# Shaping a minibinder against a MaoC-like domain

A phenylalanine sits between an isoleucine and a lysine on a loop of the target, a bacterial MaoC-like domain-containing protein. The binder set against it was a helical miniprotein of 79 residues.

Target sequence: MDLYFDDLPRGYKFSVPARTIFDADIVGFVALSGQTESLFLDTEYAEKESIFKKRVAPGMLVWQLSMMGMLRLGILEKAGLAFLGLDDVNFFKPVCPGDTIYSEAEIVECRETSKGDRGIIAMRFEVKNQRGEKVMEYTHRELLRKRPQP

Starting binder: SAEEFIDKVFAAFNEESKKLGRLIGFASFAANPEYAKVFKKIGDYLDADDVESAKKVMESYPDRYGLKQMFLDILDELE

A model of the two together, with the target as the first chain:
């Protein structure tokens, strides 16, 4: 069932399905983005030359993977018109290959635009790992169409 | 420990990113090869329970971005 602006009022909450961040995710993201620092790609370097002692996922990869599971909930798929921005982005812990992330989200603002057939929502996300520790949080703003009337 | 230091730095670094209007976390900052060795030494000293040596390492580095005092304050919390 697809959700439109009308279905996502302030206070609406949802959980994004869990996502394990695999080594292949990191390699693919680095290959596409050019973010090739040894911390992300070189296991020997990360273990021996880094305070983290292991490879970590780039922060923007964690962001991308933490929220896109909402498509499986019918959010954004039919109604999404434009990604408007990210606000109040905070990182709390590194995420490593093999970690599983869990996201909880709440609609914290919604308002219609002057066109009358669409609105802007702000979704606050909290991202935790398999140990219950918060790893990231952010607010995602999106322009959504309203449900078409017959 | 190094883990405790990392946790505190991540949290503090979010405030610095906001001041600079940037989307940069501590992991990306520490990935710079110039700083990676500094943080590696600090971590090793902290895992050996030698906070004083960790502080000396931090004090010896040029304060290019105005962050040295933040890191030193966090190290003081770990004593």

All structures were modeled, so every effect on binding below is a prediction rather than a measurement. Each candidate was built from the working design, the best one up to that point, and compared with it.

## 1. Candidate A27V, S28D, A36M

For A27V, S28D and A36M, predicted binding to the target was much higher. The starting binder had no reliable placement, whereas this one settled into a defined site. On binder helix 2, V27 lay against target F40 and the loop phenylalanine, F52, while D28 hydrogen-bonded to target Q35 and the backbone of G59. On helix 3, M36 reached target L39, S50, I51 and F52.

The larger nonpolar side chains plausibly covered hydrophobic surface that alanine could not reach, with aspartate fixing their alignment. The changes could not be credited separately, and all three entered the working design.

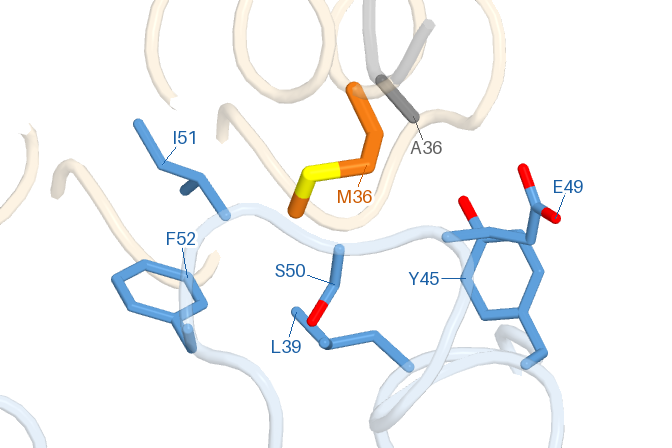
A36M near target L39, S50, I51 and F52, with the old side chain in gray, the new one in orange and target residues in blue. Dashes in these pictures mark polar contacts in a single prediction; the discussion ignores those that don't recur across predictions.

## 2. Candidate E3Q, K40L

The predicted effect of E3Q with K40L was unfavorable for binding. On helix 1, E3 had only grazed target K93, and Q3 made no lasting contact. On helix 3, L40 kept the lysine's contacts with target E49 and S50, a polar setting with little to offer leucine. Binder F10 and K18 gained contacts, but the salt bridge from binder D47 to target K53 disappeared, which may have contributed. Neither change was kept.

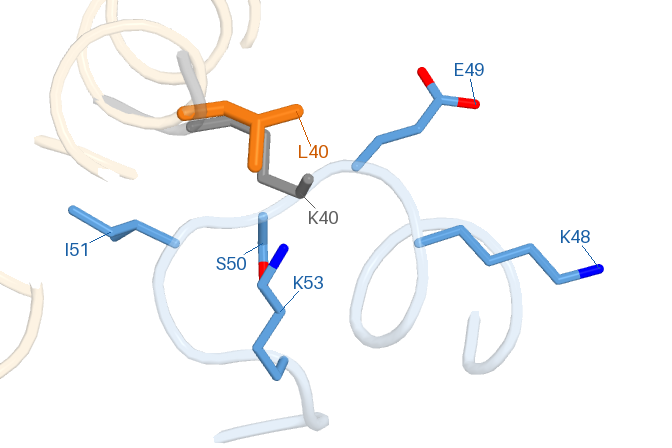
K40L beside target E49, S50 and K53.

## 3. Candidate F10M, M36A, F39M

In models of the complex, the F10M, M36A, F39M variant bound less favorably than the working design. M10 on helix 1 touched the same target stretch as phenylalanine, F91 through P94, and M39 on helix 3 still met target I51. A36, however, gave up target L39, S50, I51 and F52 and merely brushed Y45 and E49. That lost coverage was the likeliest cost, despite new contacts along helix 1. The candidate was dropped.

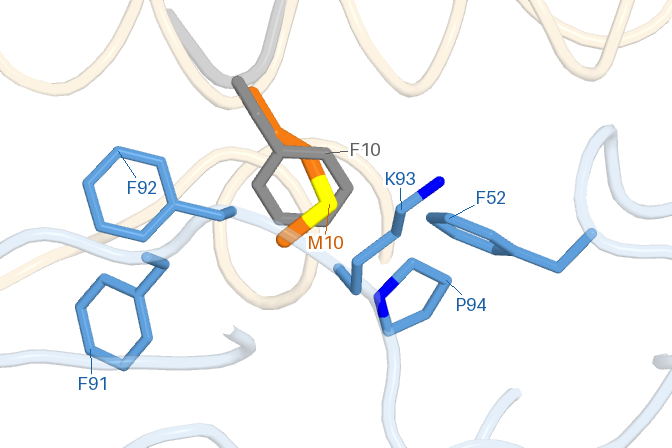
F10M against target F91, F92, K93 and P94.

## 4. Candidate V27I, A30L, P33M

For V27I, A30L and P33M, computed binding was much lower. On helix 2, I27 added target V56 and P94 to valine's contacts, and L30 pressed against target F52, which alanine had scarcely reached. M33 on helix 3 lost proline's faint contact with target Y45.

Meanwhile binder M36 slid off target I51 and F52 toward Y45 and E49. Extra bulk on helix 2, or the removal of a rigid proline, may have displaced it. The working design stayed as it was.

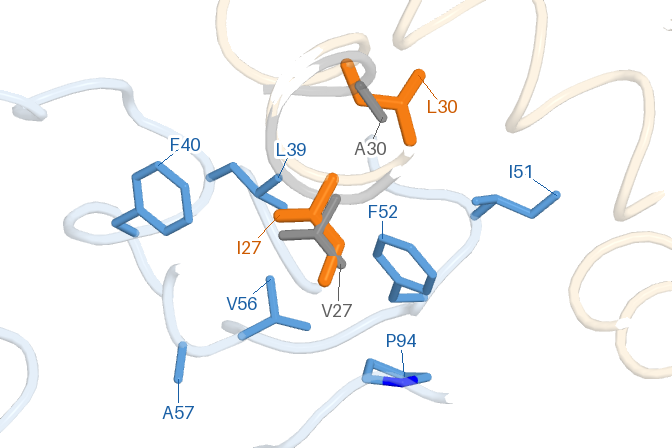
V27I and A30L among target F40, F52, V56 and P94.

## 5. Candidate V27F, A31Y

V27F with A31Y was predicted to be strongly unfavorable for binding. V27 had fitted against target F40 and F52, and A31, one turn along helix 2, against target E37 and F40. With aromatic rings at both positions, the binder could no longer be placed reliably. This helix probably lay too close to the target to accommodate both rings, and they were discarded.

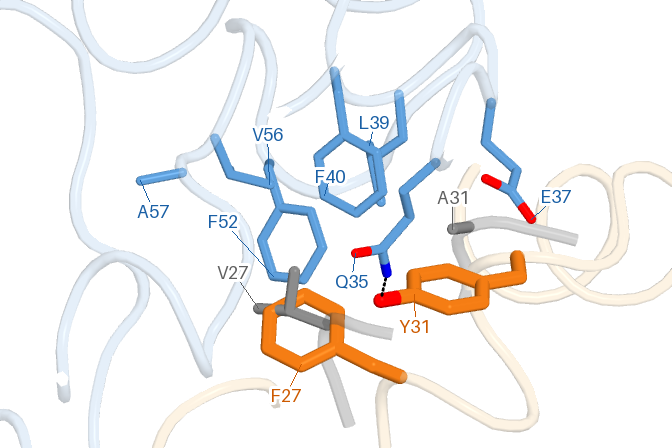
A31Y and V27F near target E37, F40 and F52.

## 6. Candidate F39V, K40Y

The modeled F39V, K40Y variant bound far less favorably than the working design. On helix 3, F39 had covered target I51, and K40 had run alongside target E49 and S50. The variant had no dependable binding position, so there were no new contacts to inspect. Valine may have been too short to reach I51, and tyrosine a poor substitute for a flexible chain. Both were set aside.

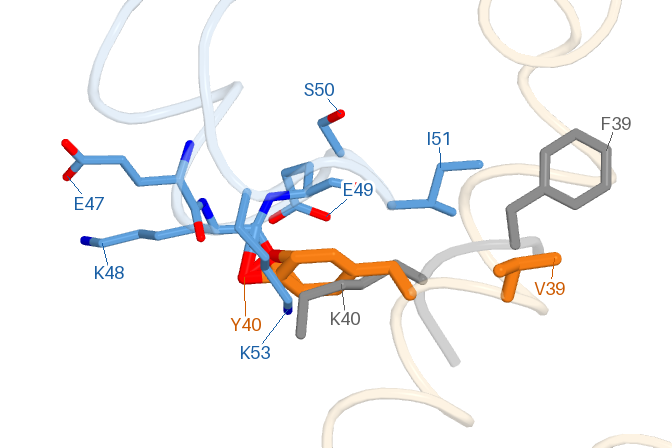
K40Y and F39V beside target E49, S50 and I51.

## 7. Candidate F10M, M36K, K40E

For F10M, M36K and K40E, expected binding fell sharply. M10 again preserved the contacts with target F91 through P94. K36 left methionine's largely hydrophobic patch to hydrogen-bond with target S38 and Y45. E40 placed a negative charge close to target E49, and the bridge between binder D47 and target K53 broke.

Lost nonpolar contact and charge repulsion together offered a reasonable explanation, although binder V27 and A31 gained neighbors. Nothing was carried forward.

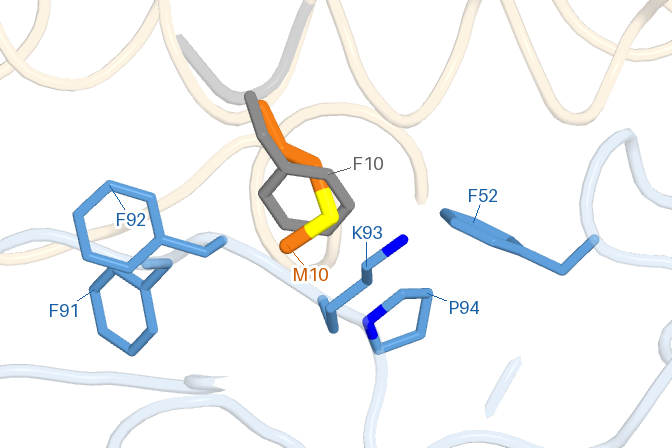
F10M alongside target F52 and F91 through P94.

## 8. Candidate F10I, V27L, P33E

The computed effect of F10I, V27L and P33E was strongly unfavorable. F10 had rested on target F91 through P94, V27 on target F40 and F52, and P33 lightly on target Y45. No trustworthy arrangement of the complex remained. Isoleucine and leucine are hydrophobic like the residues they replaced, so shape may have mattered, as may the loss of proline. The working design was retained.

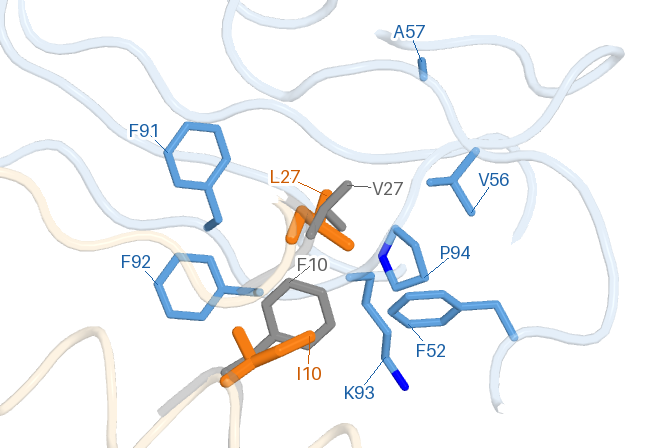
V27L and F10I near target F52, V56, F91 and P94.

## 9. Candidate E3N, N14D, F26I

In the models, the E3N, N14D, F26I variant bound much less favorably. E3 had been marginal, but N14 on helix 1 had touched target N90 and hydrogen-bonded to the backbone of F91, while F26 on helix 2 had met target F52. The variant's position on the target was unresolved. Aspartate lacks asparagine's hydrogen-bond donor and isoleucine lacks an aromatic face, so either could have been responsible. None of the changes was adopted.

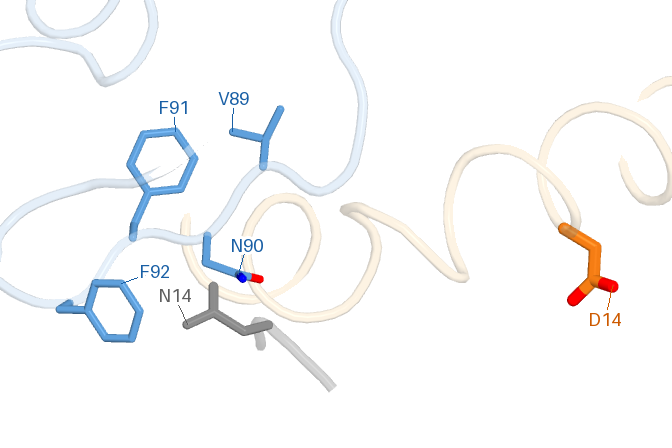
N14D near target N90 and F91, with the variant laid onto the earlier design's pose.

## 10. Candidate D7S, D28E, K40Q

For D7S, D28E and K40Q, predicted binding held roughly steady. S7 on helix 1 lost aspartate's salt bridge to target K93. E28 kept the hydrogen bond to the target G59 backbone but not the one to Q35, and Q40 stayed against target E49 and S50. Binder D44 replaced D47 as the partner of target K53, and binder V27 traded target F52 for V56.

These polar contacts appeared to have some freedom to rearrange. With no clear gain, the working design stood.

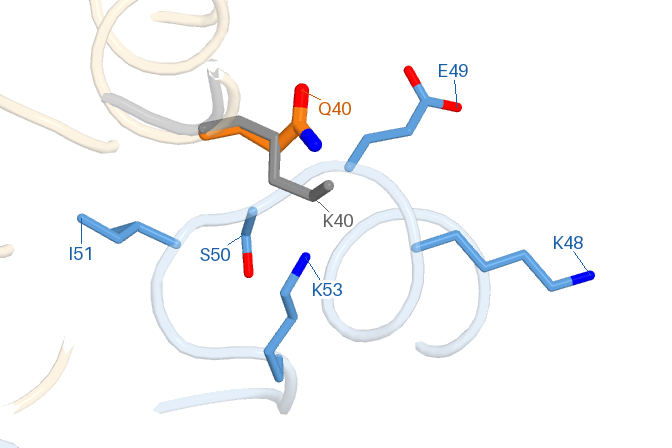
K40Q next to target E49, S50 and K53.

## 11. Candidate N14Q, A30M

N14Q with A30M was computed to be highly unfavorable for binding, and the binder lost its defined placement. Glutamine retains asparagine's amide but is one carbon longer, which could have spoiled the hydrogen bond to the target F91 backbone. Methionine may also have crowded the spot where A30 had just reached target L39 and F52. The pair was dropped.

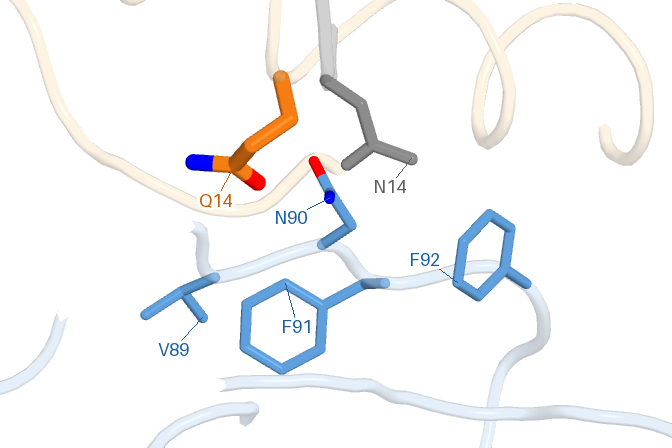
N14Q beside target V89, N90, F91 and F92.

## 12. Candidate D28K, M36W, F39I

The D28K, M36W, F39I variant was modeled as binding far less favorably, with no settled position on the target. Lysine could not accept the hydrogen bonds that D28 had formed at target Q35 and G59. Rigid tryptophan may not have followed methionine's path between target L39 and F52, and isoleucine removed the ring that had covered target I51. Any of these could have mattered, and none was kept.

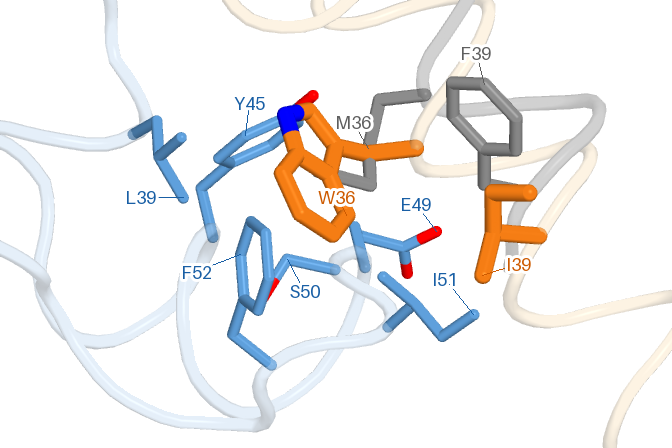
M36W and F39I near target L39, I51 and F52, with the variant laid onto the earlier design's pose.

## 13. Candidate N14K, A30L, A31R

For N14K, A30L and A31R, predicted binding was much lower. K14 formed a salt bridge with target E137 but lacked the hydrogen bond to the F91 backbone. L30 met target F52, and R31 added contact with target Q35 and a salt bridge to E37.

Elsewhere, binder D28 lost target Q35 and binder F39 lost target I51. The new charge pairs seemed to come at the expense of the existing fit, and the working design was unchanged.

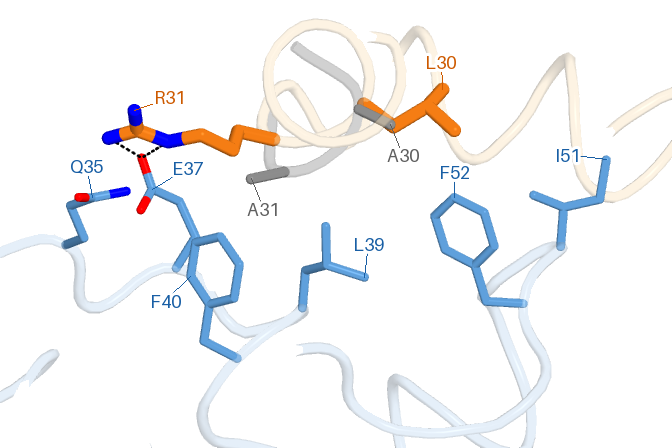
A31R and A30L near target Q35, E37, F40 and F52.

## 14. Candidate E3D, V27I, F39H

The modeled effect of E3D, V27I and F39H was unfavorable. D3 lost the slight contact with target K93, I27 kept target F40 and F52 while adding V56, and H39 remained against target I51. The contacts did not explain the decline well, though polar histidine may have been a poorer partner for I51. The candidate was set aside.

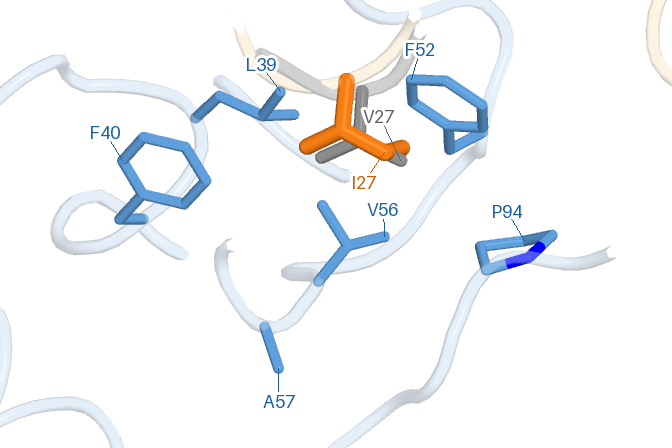
V27I among target F40, F52 and V56.

## 15. Candidate D7T, F10M

In models of the complex, the D7T, F10M variant bound more favorably than the working design. T7 replaced the salt bridge to target K93 with a hydrogen bond, and M10 kept target F91 through P94. Binder I6, N14 and K18 gained contact with target P94, F91 and D88, respectively, while binder L23 lost V89.

Flexible methionine may have let helix 1 settle more closely. Its earlier appearances had both coincided with the removal of M36, which could have masked a benefit, but it was never tested alone. Both changes joined the working design.

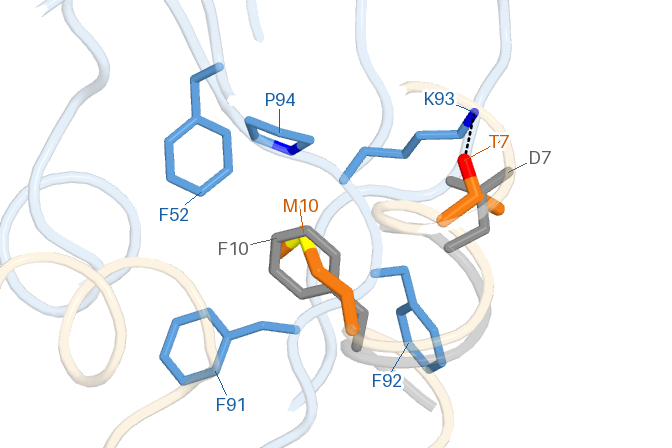
F10M and D7T beside target F91, F92, K93 and P94.

## 16. Candidate S17M, L23I, G25S

For S17M, L23I and G25S, predicted binding was higher. Position 17 on helix 1 had no persistent target contact before or after. In the following loop, L23 and G25 had only skimmed target F91, whereas I23 rested against target V89 and S25 against F91. Binder V27 also gained target V56, and A30 closed on F52.

Branched isoleucine and the replacement of flexible glycine may have steadied the loop and helped seat helix 2. All three changes were kept.

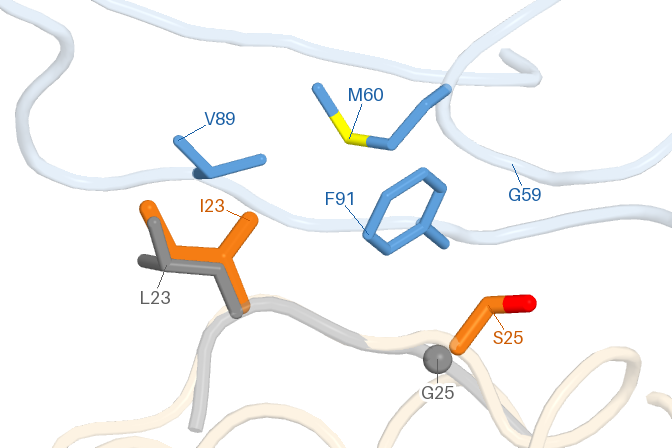
L23I and G25S near target V89 and F91.

## What the target favored

Candidate 16 was the best overall, with a confidently modeled interface and far better predicted binding than the start. It carried D7T, F10M, S17M, L23I, G25S, A27V, S28D and A36M.

Final binder: SAEEFITKVMAAFNEEMKKLGRIISFVDFAANPEYMKVFKKIGDYLDADDVESAKKVMESYPDRYGLKQMFLDILDELE

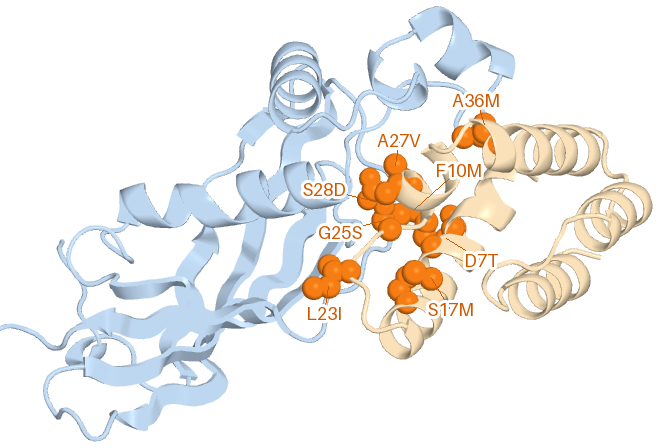
The whole final complex, with the target in pale blue, the binder in pale orange and side chains that differ from the start as orange spheres.

The predictions favored nonpolar coverage of target L39, F40, I51 and F52. Binder F5, I6, F26 and F39 surrounded I51 and F52, with compact V27, small A30 and A31, and flexible M36 completing the fit. Along target D88 through P94, they favored methionine at binder position 10, asparagine at 14 for the backbone hydrogen bond, and modest side chains at 23 and 25. Polar support came from binder D28 at target Q35 and G59, K18 at D88 and N90, and D47 at K53. Lysine or glutamine at binder position 40 suited target E49 and S50.

The predictions argued against enlarging binder positions 27, 30 and 31, replacing M36, F39 or N14, or placing an acid beside target E49. Added contacts and salt bridges did not by themselves bring better predicted binding. Because changes always came in groups, these preferences remained inferences about individual positions.